Researcher: The target is the regulatory protein TetR: MKTGYKKVSGRTNNRPLTERKLIDAVGAVIRKMGYKGLSARNIAREADVTTSLIFKYFDTLDQLIEIYIREKDYWMSSKTKMSDMLEKIRKKTGLIEMLVFALEKQFDYFYQEEEMQQLILWEITEKCSLMDDIGSGRENLADDFFKQTDPYFEGSEVNFKAVAALLVSGIYYLVLHARSNKSTQCGIDIHSEADRAEIIRTVRQILKWTFDAAKTKRQTG

The starting minibinder is: SAEKRRELILLLLEYDMLVFGELIAVIKALHANGSDSVLEDFESDFDRGLDEHRAKVRAVLAR

Modelled complex:
């Protein structure tokens, strides 16, 4: 029978070291076995500690996973910082095409995949600490992205983050509304391929207006 | 199930990493090269990533 380890002569367990080993083990298990391998047993084995310490130190498996996710977002943010060369970019047309392509693909993916629709519904309708941590991680990644685009709008009246928030939220709501409702939204029926194409064409136009407005910021003085 | 829900939530994290990782990578490449091939590489990589992600989500639900 396996037994837990006990320090023979020490007055205390080295809790911070054991916590670190457990947090690192989450990542190692994901790399070795994927998400389906995330279990208390596999994590404890990877960390070379007893399973009970996960629950003693972190209360639940999900809370341990949440700590890993929060730390990973910090790690990602530290490793993905960009140079200020981006503020010198002059080919905004390539950037607009990239943004339109990404939004179009995300729109199509979200529209076609009912399971992804359910995930976004869970994010906005149910309390879940793991989902809250995912959302915070997304915001850290978005912040790194906006650091790359912010120079295009420096000194202008354009708030690109607000534009992006409206475009993404509008796409999500249109799809979620159509999931459960037969009515159109503002006359738009996204079950129509033509109407979906019109949404993407409108996204492109809004992005063009947004970047053009940044270019004209110094016309009066 | 709770296990399936956890897997799906973590696949949402993977989706976020795919989207922003690709967006950041292509902006860096555009600033270095600024060529049309960079955009084609991005589009191909992004499509492939979404196809792989879709397969993972469907596999979780098929169990």
């Amino acid at each position: 029978m396996k037994t837990g380890y006990k320090k023979v002569s020490g007055r205390t367990n080295n809790r911070p070291l054991t916590e670190r080993k457990l947090i690192d083990a989450v990542g190692a298990v994901i790399r070795k076995m994927g998400y389906k391998g995330l279990s208390a047993r596999n994590i404890a084995r990877e960390a070379d500690v007893t399973t009970s310490l996960i629950f003693k130190y972190f209360d639940t498996l999900d809370q341990l996973i949440e700590i890993y996710i929060r730390e990973k977002d910090y790690w990602m943010s530290s490793k993905t910082k960009m140079s200020d060369m981006l503020e010198k970019i002059r080919k905004k047309t390539g950037l607009i095409e990239m943004l339109v392509f990404a939004l179009e693909k995300q729109f199509d993916y979200f529209y076609q995949e009912e399971e992804m629709q359910q995930l976004i519904l869970w994010e906005i309708t149910e309390k879940c600490s793991l989902m809250d941590d995912i959302g915070s991680g997304r915001e850290n990644l978005a912040d790194d992205f906006f650091k790359q685009t912010d120079p295009y709008f420096e000194g202008s009246e354009v708030n690109f983050k607000a534009v992006a928030a409206l475009l993404v939220s509008g796409i999500y709501y249109l799809v979620l509304h159509a999931r459960s409702n037969k009515s159109t939204q503002c006359g738009i029926d996204i079950h129509s391929e033509a109407d979906r194409a019109e949404i993407i064409r409108t996204v492109r136009q809004i992005l063009k207006w947004t970047f053009d407005a940044a270019k004209t910021k110094r016309q009066t003085g | 199930s709770a296990e399936k829900r956890r897997e799906l939530i973590l696949l949402l994290l993977e989706y976020d990493m795919l989207v922003f990782g690709e967006l950041i990578a292509v902006i860096k490449a555009l600033h270095a090269n600024g060529s049309d091939s960079v955009l084609e590489d991005f589009e191909s990589d992004f499509d492939r990533g979404l196809d792989e992600h879709r397969a993972k989500v469907r596999a979780v639900l098929a169990r």

Modeller: Every structure and outcome here is predicted, and none is measured.

Researcher: The first step changes the binder by E14L, L23V and L39W. Its Leu23 rests against target Met98 and Phe145, while Glu14 grazes target Tyr35, and Leu39 target Gly94 and Met98. What happens?

Modeller: The variant ranks lower, so the starting design remains the reference. No reliable pose emerges. Valine may be too short to reach its partners, but any of the changes could be responsible.

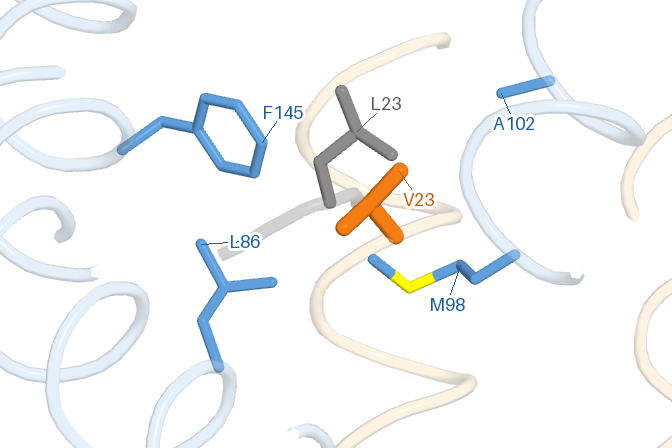
L23V near target Met98 and Phe145, with the old side chain gray, the new one orange and target residues blue. Throughout, dashed lines are the polar contacts of just the one model drawn; the description keeps to bonds found in a majority of the models.

Researcher: What about L10F alone, where binder Leu10 touches target Tyr35 and Ile69?

Modeller: Predicted affinity is lower, and the binder's placement is uncertain. A rigid ring may fit this space less well than leucine.

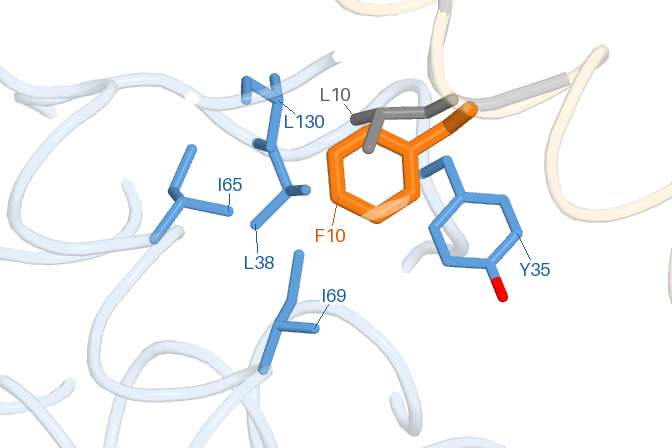
L10F beside target Tyr35 and Ile69.

Researcher: Next come D16E, V19E and L50A. Binder Asp16 forms a salt bridge with target Arg138, Val19 meets target Gln106, and Leu50 lies against target Lys105 and Tyr109.

Modeller: Together they are predicted to be harmful. Without a dependable pose, I can only suggest that partly burying a charge at 19 or losing bulk at 50 is costly.

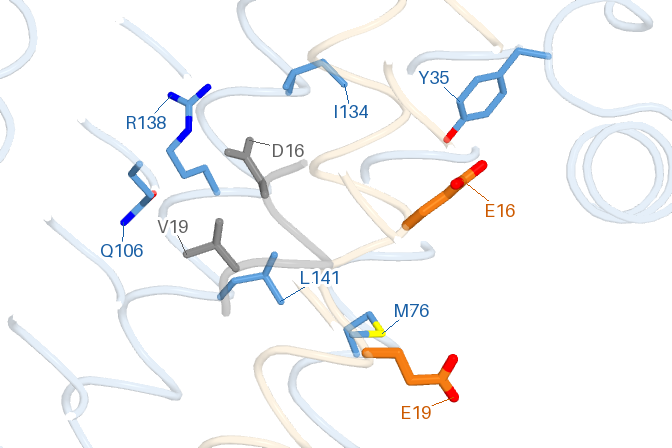
D16E and V19E overlaid on the reference pose, near target Arg138 and Gln106.

Researcher: And R5Y, E7I and V19Y? On the target, Trp122 and Glu126 engage binder Arg5, Tyr35 and Lys36 meet Glu7, and Gln106 meets Val19.

Modeller: This variant is predicted to bind more weakly and cannot be placed confidently. Tyrosine cannot reproduce the salt bridge to Glu126, which may contribute.

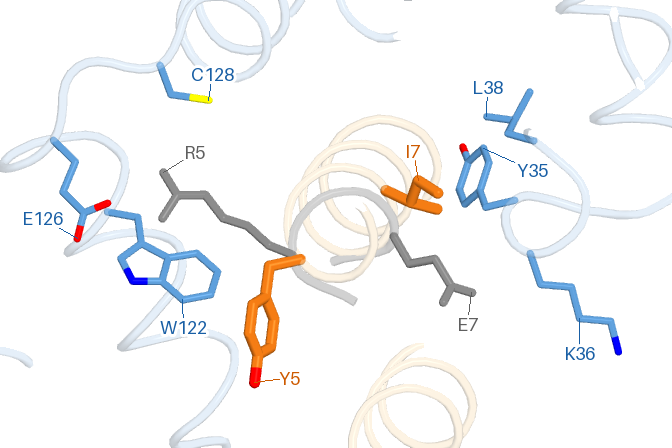
R5Y and E7I overlaid on the reference pose, near target Trp122, Glu126 and Tyr35.

Researcher: Binder Phe42 sits against target Met98 and Phe101. How does F42Y fare?

Modeller: It ranks lower, with no trustworthy pose. The added hydroxyl may lack a hydrogen-bonding partner among these nonpolar neighbours.

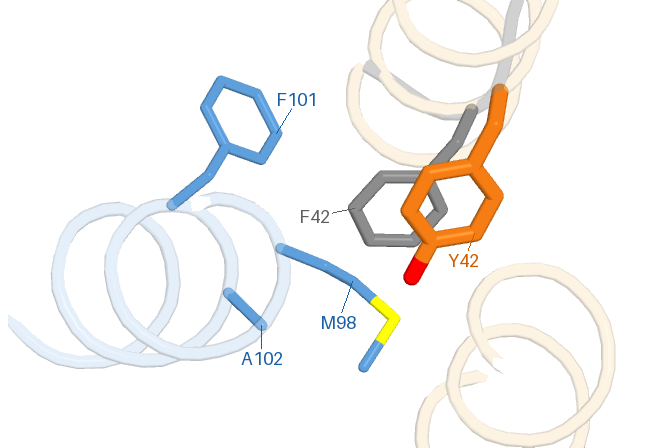
F42Y overlaid on the reference pose, near target Met98 and Phe101.

Researcher: R5L and R6W replace binder arginines paired with target Glu126 and Asp62, respectively. Arg5 also leans on target Trp122.

Modeller: The pair is predicted to destabilize the complex. Its geometry is unresolved, though losing charges that complement acidic target residues is a plausible cause.

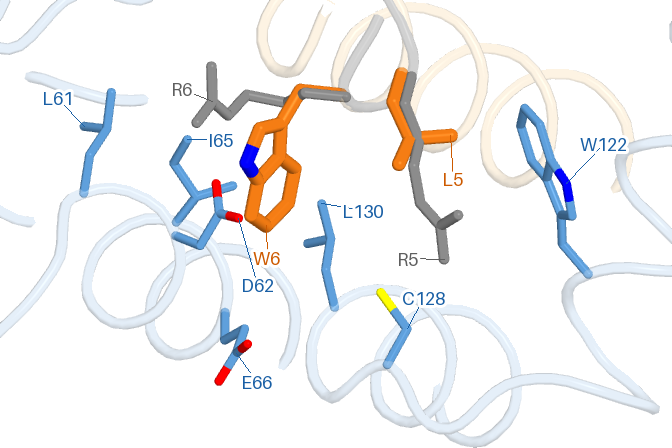
R5L and R6W overlaid on the reference pose, near target Trp122 and Asp62.

Researcher: What of L8M, L10V and L12D? Binder Leu8 contacts target Leu119 and Trp122, Leu10 target Tyr35 and Ile69, and Leu12 target Met131 and Ile134.

Modeller: Predicted affinity is lower, and no convincing arrangement appears. Aspartate in a hydrophobic patch is my main suspect, but its effect is not isolated.

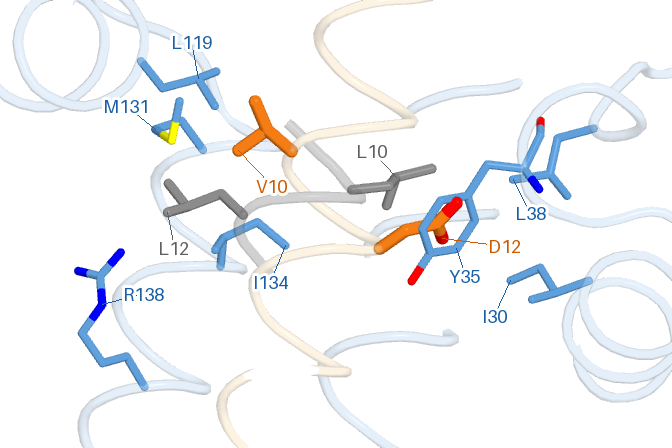
L12D and L10V overlaid on the reference pose, near target Met131, Ile134 and Tyr35.

Researcher: E43K reverses the charge of binder Glu43, which touches target Phe101.

Modeller: It ranks far higher and becomes the reference. Lys43 keeps that contact and forms a salt bridge with target Glu97, probably turning repulsion into attraction. Elsewhere, binder Leu30 gains target Gly94, while binder Arg6 and Glu7 let go of target Asp62, Tyr35 and Lys36.

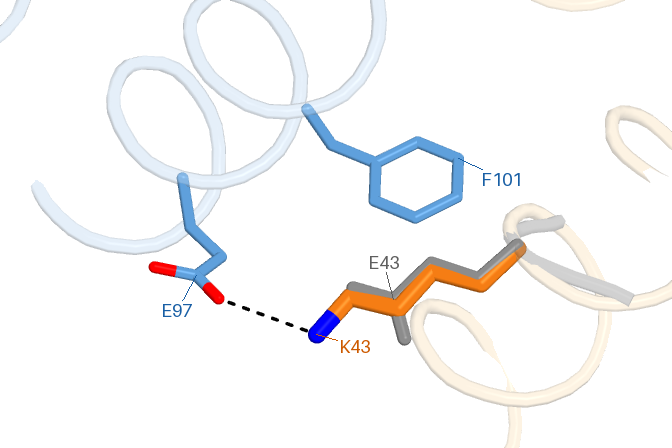
E43K beside target Glu97 and Phe101.

Researcher: Now take L13G, M17A and F20Y. In this reference, binder Leu13 touches target Ile134, Met17 skims target Leu141, and Phe20 lies on target Leu141, Ala142 and Phe145.

Modeller: The combination is predicted to bind more tightly, and all three carry forward. Tyr20 keeps the ring's contacts, Gly13 and Ala17 hardly reach the target, and binder Arg6 picks up target Leu130. These contacts do not clearly explain the gain.

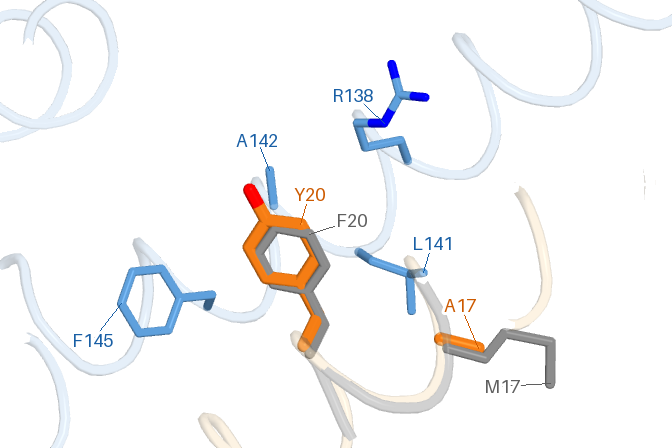
F20Y and M17A near target Leu141, Ala142 and Phe145.

Researcher: How about I9R, L30F and L39S? Binder Ile9 meets target Leu130 and Met131, and both leucines meet target Gly94.

Modeller: That set ranks lower. Arg9 adds target Trp122, Cys128 and a salt bridge to Glu126, while Phe30 and Ser39 reach target Met98. However, binder Leu12 loses target Met131 and Ile134, and Arg6 loses target Leu130. The lost packing may outweigh the additions.

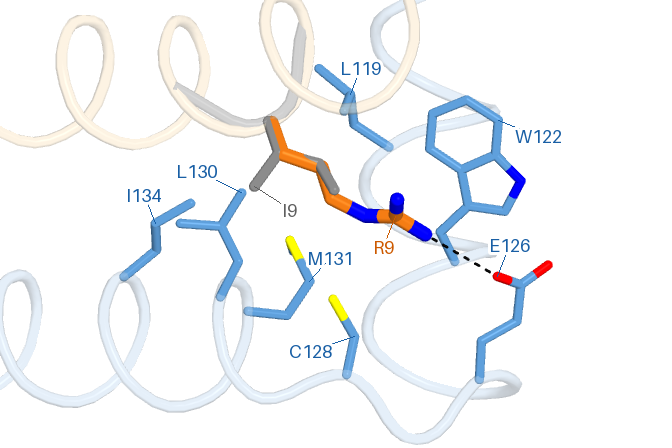
I9R among target Trp122, Glu126, Leu130 and Met131.

Researcher: D16W replaces the binder aspartate paired with target Arg138. What follows?

Modeller: It is predicted to be harmless but no real help, so the reference stays. Trp16 lies against target Arg138 and Tyr172, perhaps offsetting the missing salt bridge and some packing lost elsewhere.

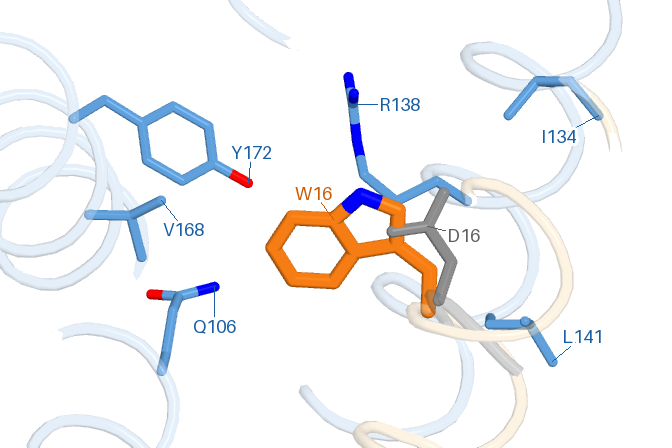
D16W near target Arg138 and Tyr172.

Researcher: And L30E, where binder Leu30 covers target Gly94?

Modeller: Predicted affinity is far lower. Glu30 only brushes target Arg90, Lys91, Gly94 and Leu95, and binder His31 and Leu39 lose packing against target Tyr152 and Gly94, respectively. The surface over this glycine probably suits a nonpolar cover better than a carboxylate that needs water.

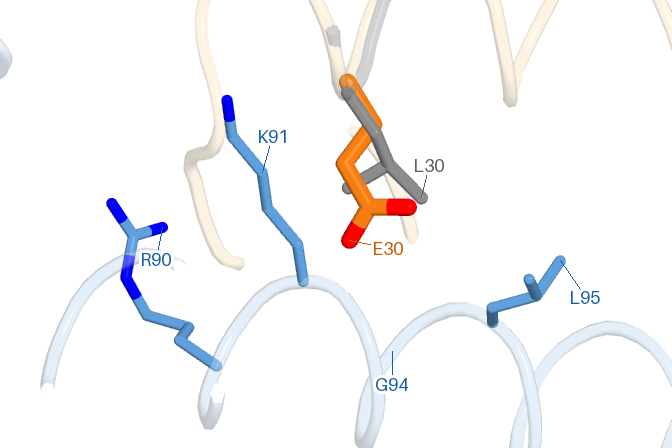
L30E near target Lys91 and Gly94, with the old binder overlaid on the new pose.

Researcher: Binder Leu23 now contacts target Ala102 and Phe145. What does L23F do?

Modeller: The ranking is about the same, and leucine stays. Phe23 also reaches target Met98 and Leu99, but binder Lys28 and His31 lose packing against target Gln148 and Tyr152, so the effects may cancel.

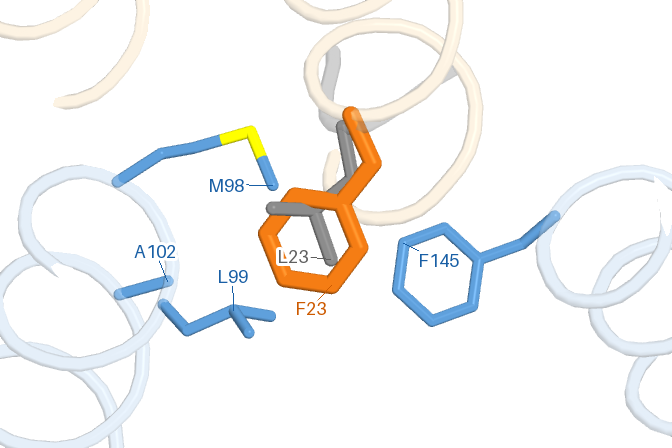
L23F among target Met98, Leu99, Ala102 and Phe145.

Researcher: Next are N33D and L61A. Binder Asn33 has no steady partner, and Leu61 touches target Glu115.

Modeller: They are predicted to stabilize the complex, and both enter the reference. Asp33 just grazes target Arg90, Ala61 still meets Glu115, and binder Leu8 now joins it. Weak attraction to Arg90 or less bulk near Glu115 could help, but this step cannot separate them.

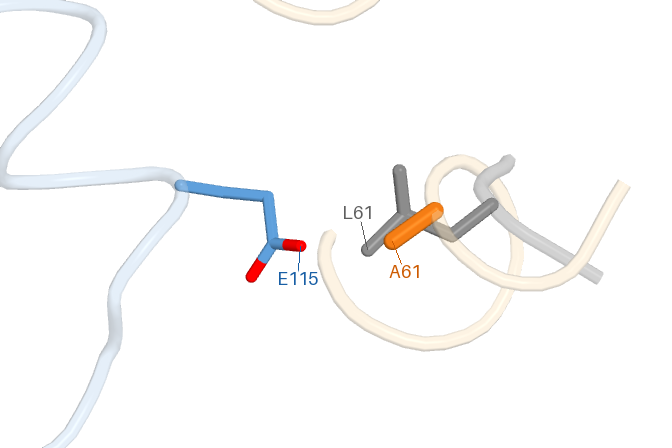
L61A beside target Glu115.

Researcher: What about L10K and G13M? Binder Leu10 now rests on target Leu130, and Gly13 scarcely reaches target Ile134.

Modeller: This pair is predicted to be harmful. Met13 settles against Ile134, but Lys10 finds no lasting partner. Despite gains elsewhere, binder Arg6, Leu8 and Leu12 lose target Leu130, Trp122 and Met131, respectively, suggesting a poorer fit along this hydrophobic stretch.

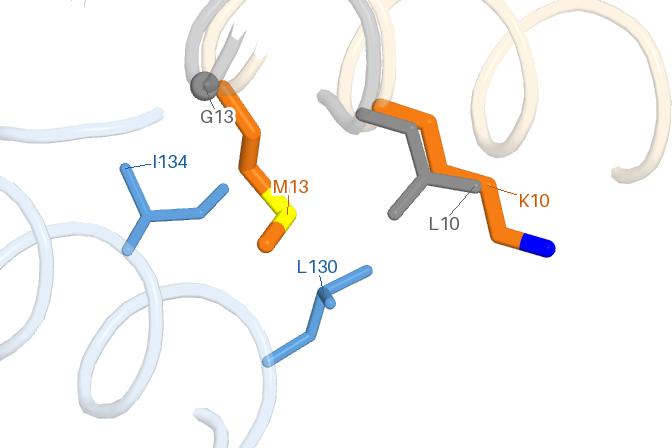
G13M and L10K near target Ile134 and Leu130.

Researcher: Binder Arg54 makes a backbone hydrogen bond with target Tyr109 and a salt bridge with target Glu113. How does R54K compare?

Modeller: Predicted affinity is essentially unchanged, and arginine stays. Lys54 touches both residues without either bond, suggesting that those bonds add little here.

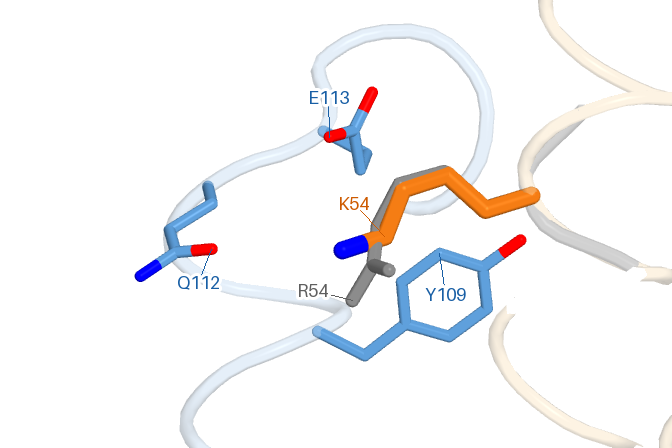
R54K beside target Tyr109 and Glu113.

Researcher: And L23R, at the binder leucine lying against target Ala102 and Phe145?

Modeller: It ranks far lower and yields no credible pose. Since phenylalanine is tolerated here, buried charge is a likelier problem than size alone.

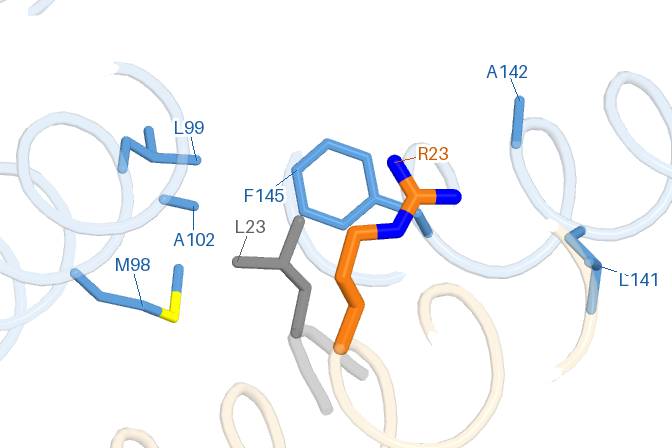
L23R overlaid on the reference pose, near target Met98, Ala102 and Phe145.

Researcher: Which design ranks highest overall?

Modeller: The one carrying L13G, M17A, F20Y, N33D, E43K and L61A. It ranks far above the start, with a confidently predicted interface: SAEKRRELILLLGEYDALVYGELIAVIKALHADGSDSVLEDFKSDFDRGLDEHRAKVRAVAAR

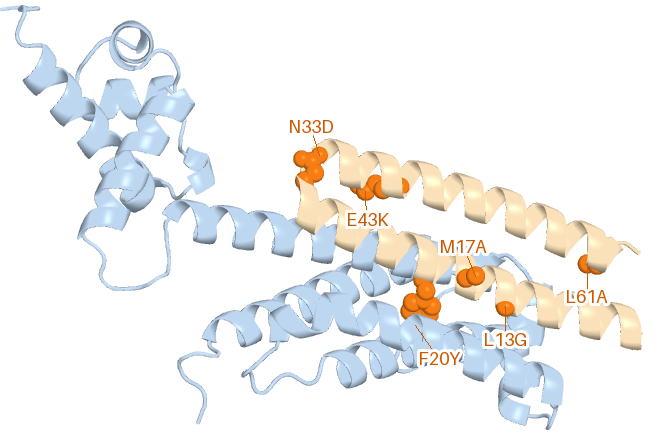
The whole final complex, with the target pale blue, the binder pale orange and side chains that differ from the start as orange spheres.

Researcher: So what does this target want from a binder?

Modeller: The predictions favor a hydrophobic face bordered by matching charges. On the binder's first helix, aliphatic side chains at 8, 9, 10 and 12 cover the target patch of Leu119, Trp122, Leu130, Met131 and Ile134. An aromatic ring at 20 and leucine or phenylalanine at 23 meet target Phe145, while leucine at 30 covers target Gly94. On the second helix, binder Phe42 and Phe46 lie against target Phe101.

The best-supported charge preference is lysine at 43, facing target Glu97. Binder Arg5, Asp47 and Arg58 also form salt bridges, though none is changed alone, and those at 16 and 54 appear replaceable. Small residues at 13, 17 and 61, tyrosine at 20 and aspartate at 33 have support only in combination.

Above all, the predictions favor avoiding arginine at 23 and glutamate at 30, followed by phenylalanine at 10 and tyrosine at 42. Extra contacts offer no expected gain in affinity when they come at the cost of established hydrophobic packing.